The target is a histidine kinase from Anaerovibrio lipolyticus, or possibly one domain of it. Its site combines a helical stretch bearing methionine, lysine and tryptophan with nearby strands and loops.

Target sequence: MGLFENFKEFLDNNNYNYEVGPSDEDYNRIILTDEIRNVGRIAIYCRLDVEEKYILVDIYNIAKITSPLKRDELLRLINTLNGSTIFGKYIVTEDGDVILRYSMIDPDRLNYDHFMALLGALLTGLKEDHISKFMKLQWA

Starting nanobody: QVQLQESGGGLVQAGGSLRLSCAASGNLSIVSGYGWYRQAPGKEREFVAGILDVRTVYADSVKGRFTISRDNAKNTVYLQMNSLKPEDTAVYYCAALDAKEDKKYWGQGTQVTVSS

In silico complex, binder last:
């Protein structure tokens, strides 16, 4: 049973709600959603390497900041947050979406409980501190 | 064109509470969210609280004491201010944010005075 099936089995056995996204030649996809009080929906996109070498996780719906006047300050904030975190790094897309990304290698040795605990810790930091900082920039 | 009218300011003793209101009118289709700012005498205007859709954010100095909320049916935003301190004394301004154009529309302000 491969990475994709093992990850789904883990999620099923632990009663996580998820959706299966579109697969392509490079990735199978699983999507989780978290509803956070006073934040709304956070989307968690898991890309599972078809060759089973790694898992990429992108967390969306963190912030969208499109003003060119705020671009330099946004990049400085992102660099500051990335410098203070052990796991997960923020990036911003061309469209101004702020994404929190992390990856795991060697998923055959992956403890799925540990993987979900790391995700939980990232979501806690996001909810308790980082979203507020991105929102304050929106109000600058 | 967005017009904002604040109300609810006044004199209150330290430890007391006040609730500010801001009625919005005009072309509200361009408004992404609402916020409160304040300006004490001789100081720069500072951000207090903002609401954008369901997301709220607060300045550190008011977090846990102030609450922003909105009533979409009345086009009104509120600032509930609890555990007031003399350093909260300022003119409080309502702002409407057009996030697409990175532009704010301002109300006239309402005075809040907290006596010791």
């Amino acid at each position: 049973m491969g990475l994709f099936e093992n990850f789904k089995e883990f999620l099923d056995n632990n009663n996580y709600n998820y959706e299966v996204g579109p697969s392509d030649e490079d990735y199978n996809r699983i999507i989780l959603t978290d509803e956070i009080r006073n934040v709304g929906r956070i989307a968690i996109y898991c890309r599972l390497d078809v060759e089973e070498k790694y898992i990429l996780v992108d967390i969306y719906n963190i912030a969208k900041i499109t003003s060119p006047l705020k671009r330099d300050e946004l990049l400085r904030l992102i660099n500051t947050l990335n410098g203070s975190t052990i796991f997960g790094k923020y990036i911003v897309t061309e469209d101004g979406d702020v994404i929190l990304r992390y990856s795991m290698i060697d998923p055959d040795r992956l403890n799925y409980d540990h993987f979900m605990a790391l995700l939980g810790a990232l979501l806690t930091g996001l909810k308790e501190d980082h979203i507020s900082k991105f929102m304050k920039l929106q109000w600058a | 064109q967005v017009q904002l009218q604040e109300s609810g300011g006044g004199l209150v003793q330290a430890g007391g509470s006040l609730r500010l209101s801001c009625a919005a009118s005009g072309n509200l289709s361009i408004v992404s969210g609402y916020g409160w700012y304040r300006q004490a005498p001789g100081k720069e205007r500072e951000f207090v609280a903002g609401i954008l859709d369901v997301r709220t954010v607060y300045a550190d100095s008011v977090k846990g004491r102030f609450t922003i909320s909105r009533d979409n049916a009345k086009n009104t935003v509120y600032l509930q201010m609890n555990s007031l301190k003399p350093e909260d004394t300022a003119v409080y301004y309502c702002a409407a944010l057009d996030a697409k154009e990175d532009k704010k529309y301002w109300g006239q302000g309402t005075q809040v005075t907290v006596s010791s």

Numbering is sequential along each chain, not by an antibody scheme. Nothing here is measured: structures and outcomes alike are computed predictions.

Initially, the binder's Phe47, Leu97 and Lys104 lie against target Trp139, whose backbone hydrogen-bonds to binder Tyr37. The binder's Asp60 and Asp102 form salt bridges with target Lys136 and Lys70. Each round makes swaps in the template, the best binder so far, and they carry forward only if they improve on it.

## Round 1: Gly33

Problem: Would the Gly33 to Thr variant outcompete the template?

Solution: No, it is predicted to lose. Gly33 in CDR1 grazes target Trp139, and with threonine the binder cannot be placed reliably. There may be no room for a branched side chain.

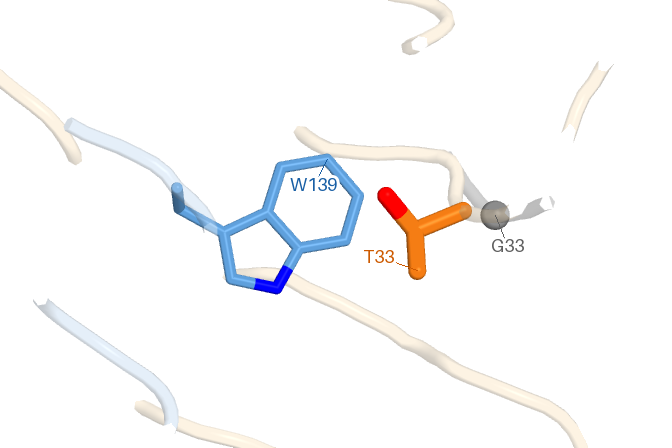
Gly33 to Thr, overlaid on the template pose near target Trp139, with the old residue gray, the new orange and the target blue. Only one of the repeated predictions is pictured each time, with dashes for its possible hydrogen bonds; the description keeps to bonds found in a majority of the models.

## Round 2: Gly33 and Val54

Problem: Is Gly33 to Ile with Val54 to Ile expected to enhance or reduce affinity?

Solution: It is expected to reduce it sharply. Gly33 skims target Trp139, while Val54 in CDR2 brushes target Asn38, Val39 and Gly40. The variant has no dependable pose. Crowding at position 33 would fit again, though either swap could contribute.

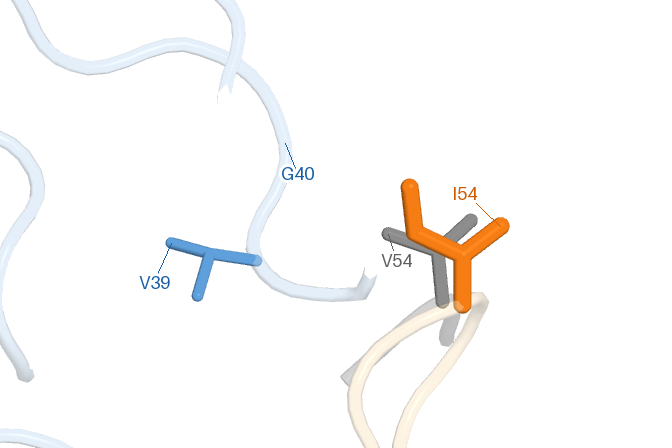
Val54 to Ile, overlaid on the template pose near target Val39 and Gly40.

## Round 3: Ala99

Problem: Does Ala99 to His raise, lower or preserve binding?

Solution: It greatly lowers predicted binding. Ala99 in CDR3 just reaches target Gln138, and histidine leaves the docking uncertain. Its ring may be too large for a spot that accommodates a methyl group.

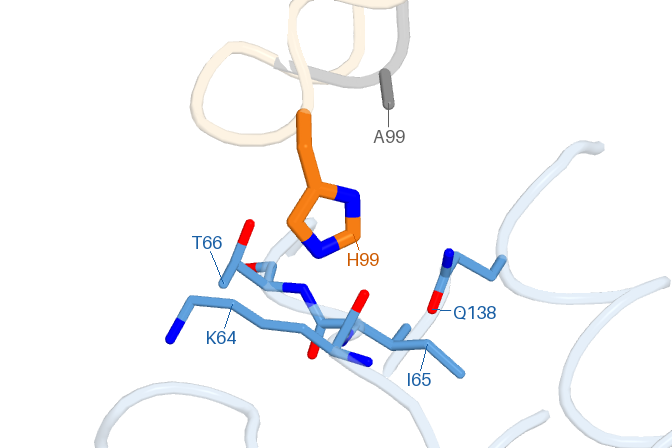
Ala99 to His, with target Lys64, Ile65, Thr66 and Gln138.

## Round 4: Arg55 and Leu97

Problem: True or false: Arg55 to Gln with Leu97 to Glu would favor binding.

Solution: False; modelled binding is far worse. Arg55 in CDR2 hydrogen-bonds to the target backbone at Val39, Asn61 and Ile62, and Leu97 in CDR3 rests on target Trp139. No convincing pose remains. Glutamine probably lacks arginine's reach, and glutamate may sit poorly against an aromatic ring.

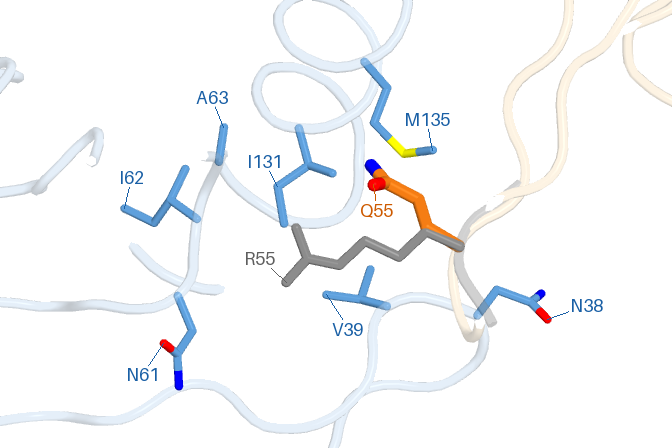
Arg55 to Gln, overlaid on the template pose near target Val39, Asn61, Ile62 and Met135.

## Round 5: Tyr34

Problem: Imagine a binder differing from the template only by Tyr34 to Ser. How would its affinity compare?

Solution: Predicted affinity is much lower. Tyr34 in CDR1 has only glancing contact with target Trp139, yet serine leaves the complex unresolved. The large side chain may support the nanobody's own structure.

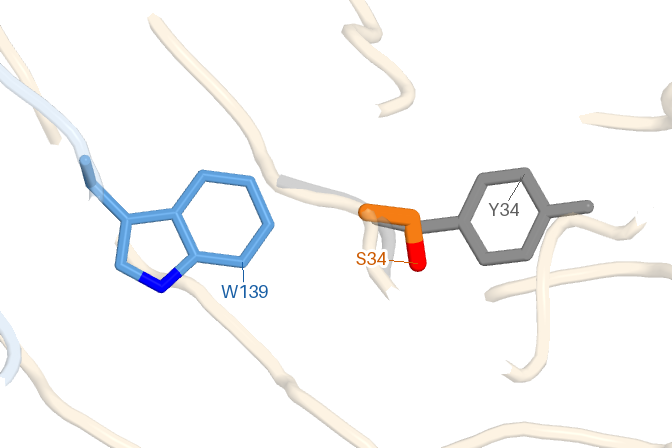
Tyr34 to Ser, overlaid on the template pose near target Trp139.

## Round 6: Lys100 and Lys104

Problem: Does Lys100 to Pro with Lys104 to Arg favor or disfavor binding?

Solution: It favors predicted binding, and both CDR3 swaps enter the template. Lys100 has no steady partner, whereas Pro100 brushes target Thr66 and Ser67. Arg104 keeps lysine's hydrogen bond to the backbone of target Ala140 and trades packing on target Trp139 for a bond to its backbone.

That bond, or a loop stiffened by proline, may outweigh the costs: Arg104 sits near the like-charged target Lys70, and binder Asp102 loses its hydrogen bond to target Ser67.

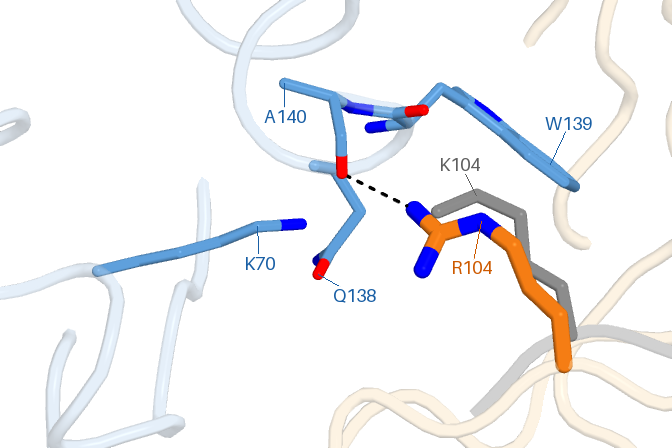
Lys104 to Arg, with target Lys70, Gln138, Trp139 and Ala140.

## Round 7: Gly35 and Ala99

Problem: Would a variant with Gly35 to Asp and Ala99 to Tyr outcompete the template?

Solution: No, it is predicted to lose badly. Gly35 in CDR1 grazes target Trp139, and Ala99 lightly meets target Thr66, Ser67 and Gln138. The variant finds no clear placement, perhaps because both swaps add bulk where space is tight.

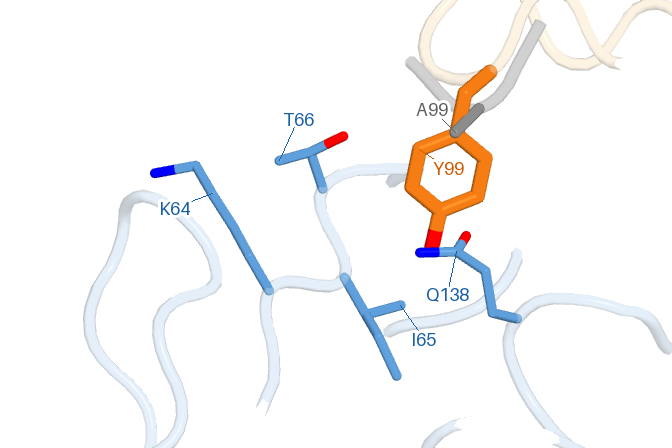
Ala99 to Tyr, overlaid on the template pose near target Thr66 and Gln138.

## Round 8: Asp102 and Arg104

Problem: Should Asp102 to Thr with Arg104 to Pro enhance or reduce affinity?

Solution: A large reduction is expected. Asp102 pairs with target Lys70, and Arg104 bonds to the backbone of target Trp139 and Ala140. Threonine has no charge and proline donates no hydrogen bonds, which may explain why no trustworthy pose emerges.

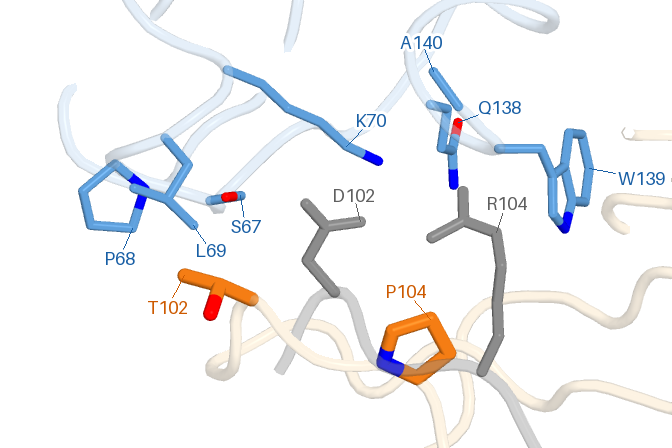
Asp102 to Thr and Arg104 to Pro, with target Ser67, Lys70, Trp139 and Ala140.

## Round 9: Gly35

Problem: Does Gly35 to Tyr raise, lower or preserve binding?

Solution: It lowers computed binding steeply. Glycine's faint contact with target Trp139 gives way to an uncertain pose. This lone swap suggests that glycine leaves space the tryptophan needs.

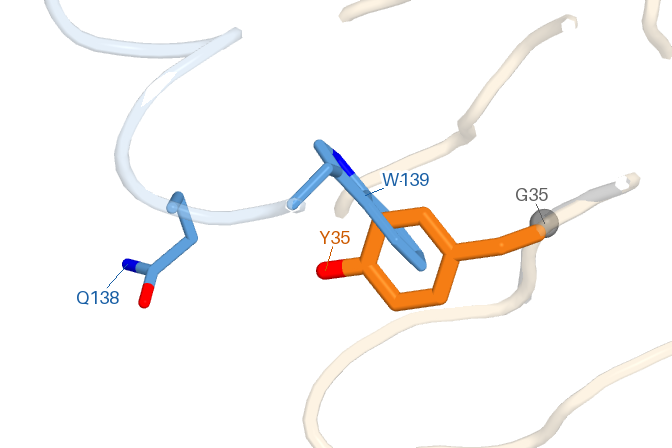
Gly35 to Tyr, overlaid on the template pose near target Gln138 and Trp139.

## Round 10: Tyr34

Problem: True or false: Tyr34 to Leu would favor binding.

Solution: False; predicted binding is about the same, so tyrosine stays. Both residues only skim target Trp139. Given the serine result, hydrophobic bulk seems to matter here more than a ring or hydroxyl.

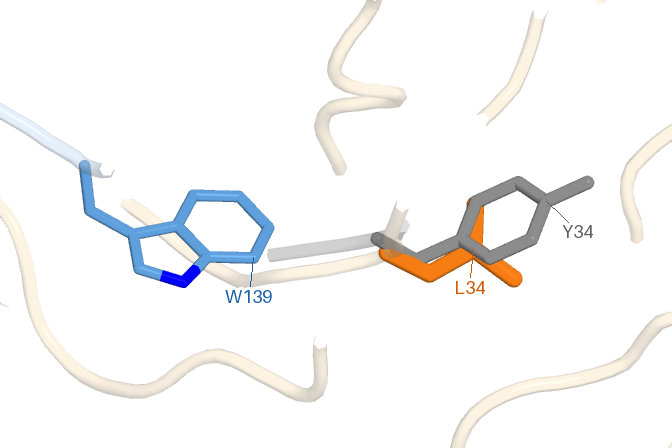
Tyr34 to Leu, with target Trp139.

## Round 11: Ala99 and Arg104

Problem: Imagine the template with Ala99 to Arg and Arg104 to Ile. How would its affinity compare?

Solution: Modelled affinity is far lower. Ala99 sits lightly against target Thr66, Ser67 and Gln138, and Arg104 bonds to the target's terminal backbone; the variant has no reliable fit. Position 99 may again be overfilled, and isoleucine's side chain cannot hydrogen-bond.

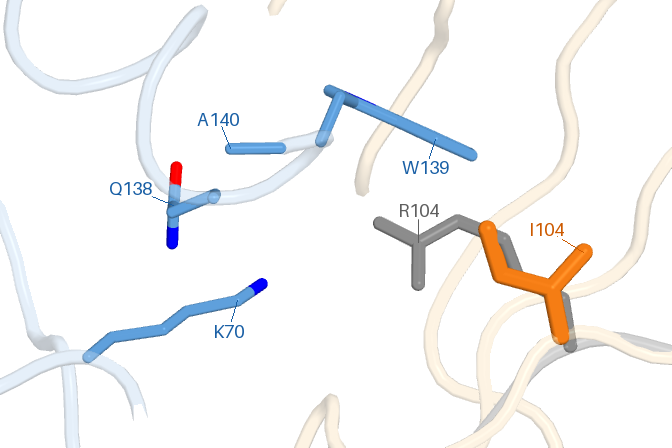
Arg104 to Ile, with target Lys70, Gln138, Trp139 and Ala140.

## Round 12: Arg55 and Leu97

Problem: Does Arg55 to Tyr with Leu97 to Asn favor or disfavor binding?

Solution: It strongly disfavors predicted binding. Arg55 holds the target backbone at Val39, Asn61 and Ile62, while Leu97 leans on target Gln138 and Trp139. The variant's placement is unclear. Losing arginine's hydrogen-bond donors, leucine's nonpolar surface or both could be responsible.

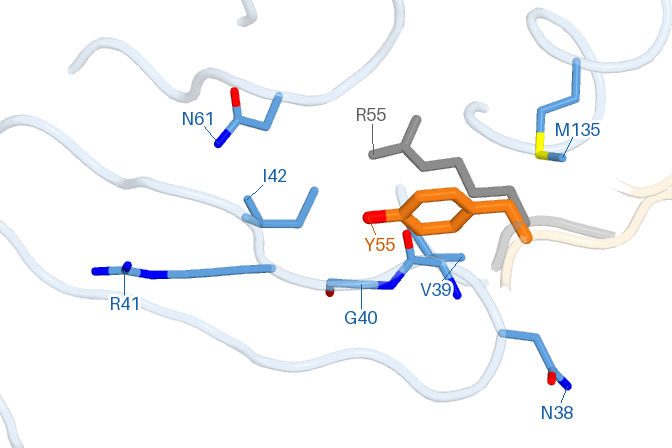
Arg55 to Tyr, overlaid on the template pose near target Val39, Asn61 and Met135.

## Round 13: Gly50

Problem: Would the Gly50 to Val variant outcompete the template?

Solution: Yes, it is predicted to, and Val50 is kept. Glycine at this CDR2 position hardly reaches target Trp139, whereas valine presses against it, plausibly filling a gap.

The pose shifts, bringing binder Phe47 onto target Ala140 and binder Leu52 onto target Met135. Binder Arg55 gains a hydrogen bond to the backbone of target Lys127, while giving up its hold on target Val39 and Asn61.

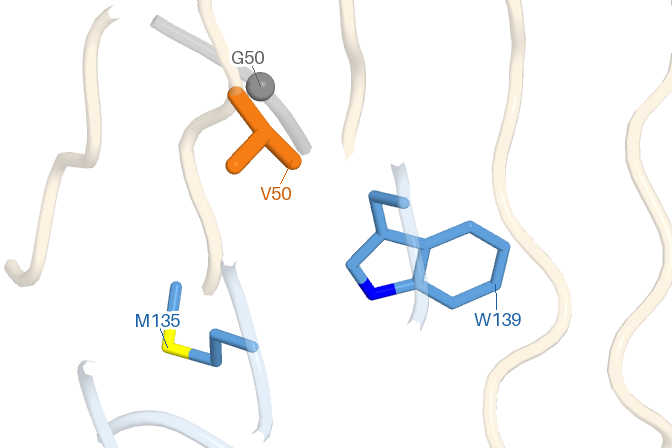
Gly50 to Val, with target Met135 and Trp139.

## Round 14: Tyr58 and Asp98

Problem: Is Tyr58 to Arg with Asp98 to Glu expected to enhance or reduce affinity?

Solution: It is expected to reduce it greatly. Before and after, position 58 in CDR2 brushes target Lys136 and position 98 in CDR3 brushes target Trp139. Elsewhere, binder Phe47 and Ala99 stop packing against that tryptophan. Binder Pro100 takes over Ala99's backbone hydrogen bond to target Gln138 and meets target Asn61. Arg58 might repel the target lysine, but the contacts establish no clear cause.

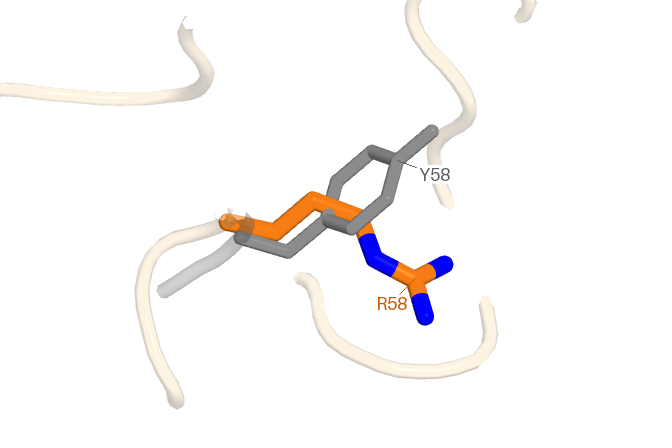
Tyr58 to Arg, with no target residue close enough to draw.

## Round 15: Leu52 and Asp98

Problem: Does Leu52 to Ile with Asp98 to Glu raise, lower or preserve binding?

Solution: It lowers predicted binding. Ile52 in CDR2 keeps leucine's contact with target Met135 and adds target Trp139, which position 98 still only grazes. Target Gln138 loses its hydrogen bond to binder Ala99 and gains one from binder Arg104. These contacts do not explain the decline.

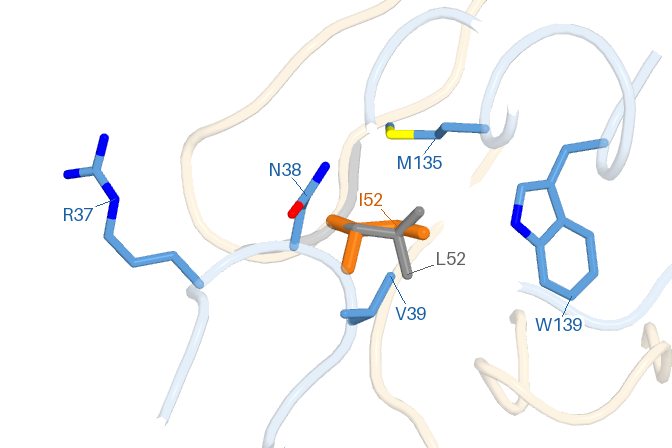
Leu52 to Ile, with target Val39, Met135 and Trp139.

## Round 16: Val57 and Asp98

Problem: True or false: Val57 to Ala with Asp98 to Glu would favor binding.

Solution: True, as modelled, and both swaps are kept. Ala57 in CDR2 retains valine's contacts with target Ser132, Met135 and Lys136, while position 98 still skims target Trp139. Binder Val50 now meets target Met135, and binder Val54 settles against target Asn38 and Val39.

Binder Phe47 loses its packing on target Trp139, and binder Arg55 and Ala99 lose hydrogen bonds to target Lys127 and Gln138, respectively. Alanine may let CDR2 sit closer, but neither swap is tested alone.

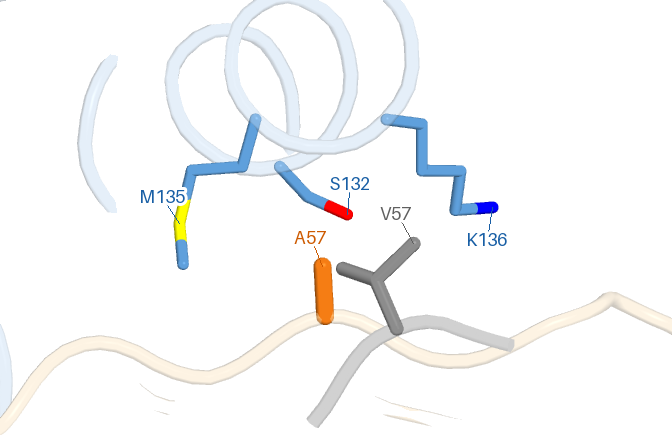
Val57 to Ala, with target Ser132, Met135 and Lys136.

## What the target wants

The best design carries Gly50 to Val, Val57 to Ala, Asp98 to Glu, Lys100 to Pro and Lys104 to Arg. It is predicted to bind far better than the start, with a confidently modelled interface.

Final sequence: QVQLQESGGGLVQAGGSLRLSCAASGNLSIVSGYGWYRQAPGKEREFVAVILDVRTAYADSVKGRFTISRDNAKNTVYLQMNSLKPEDTAVYYCAALEAPEDKRYWGQGTQVTVSS

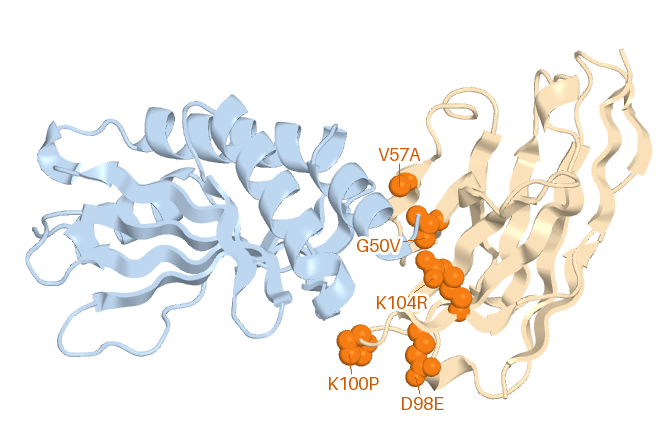
The final complex, with the target pale blue, the binder pale orange and the changed side chains as orange spheres.

The predictions favor nonpolar packing around target Met135 and Trp139, supplied by binder Val50, Leu52 and Leu97, with Phe47 and a small Ala57 along the same helix. They favor hydrogen-bond donors facing the target backbone: binder Arg55 at target Val39, Asn61 and Ile62, and binder Tyr37 and Arg104 at target Trp139. Acidic binder residues at 60 and 102 complement target Lys136 and Lys70.

They also favor keeping binder positions 33, 35 and 99 small and position 34 bulky and hydrophobic, however faint their contacts look. Avoid enlarging those small residues, and be wary of replacing Arg55, Tyr58, Leu97, Asp102 or Arg104, although that warning rests on paired swaps.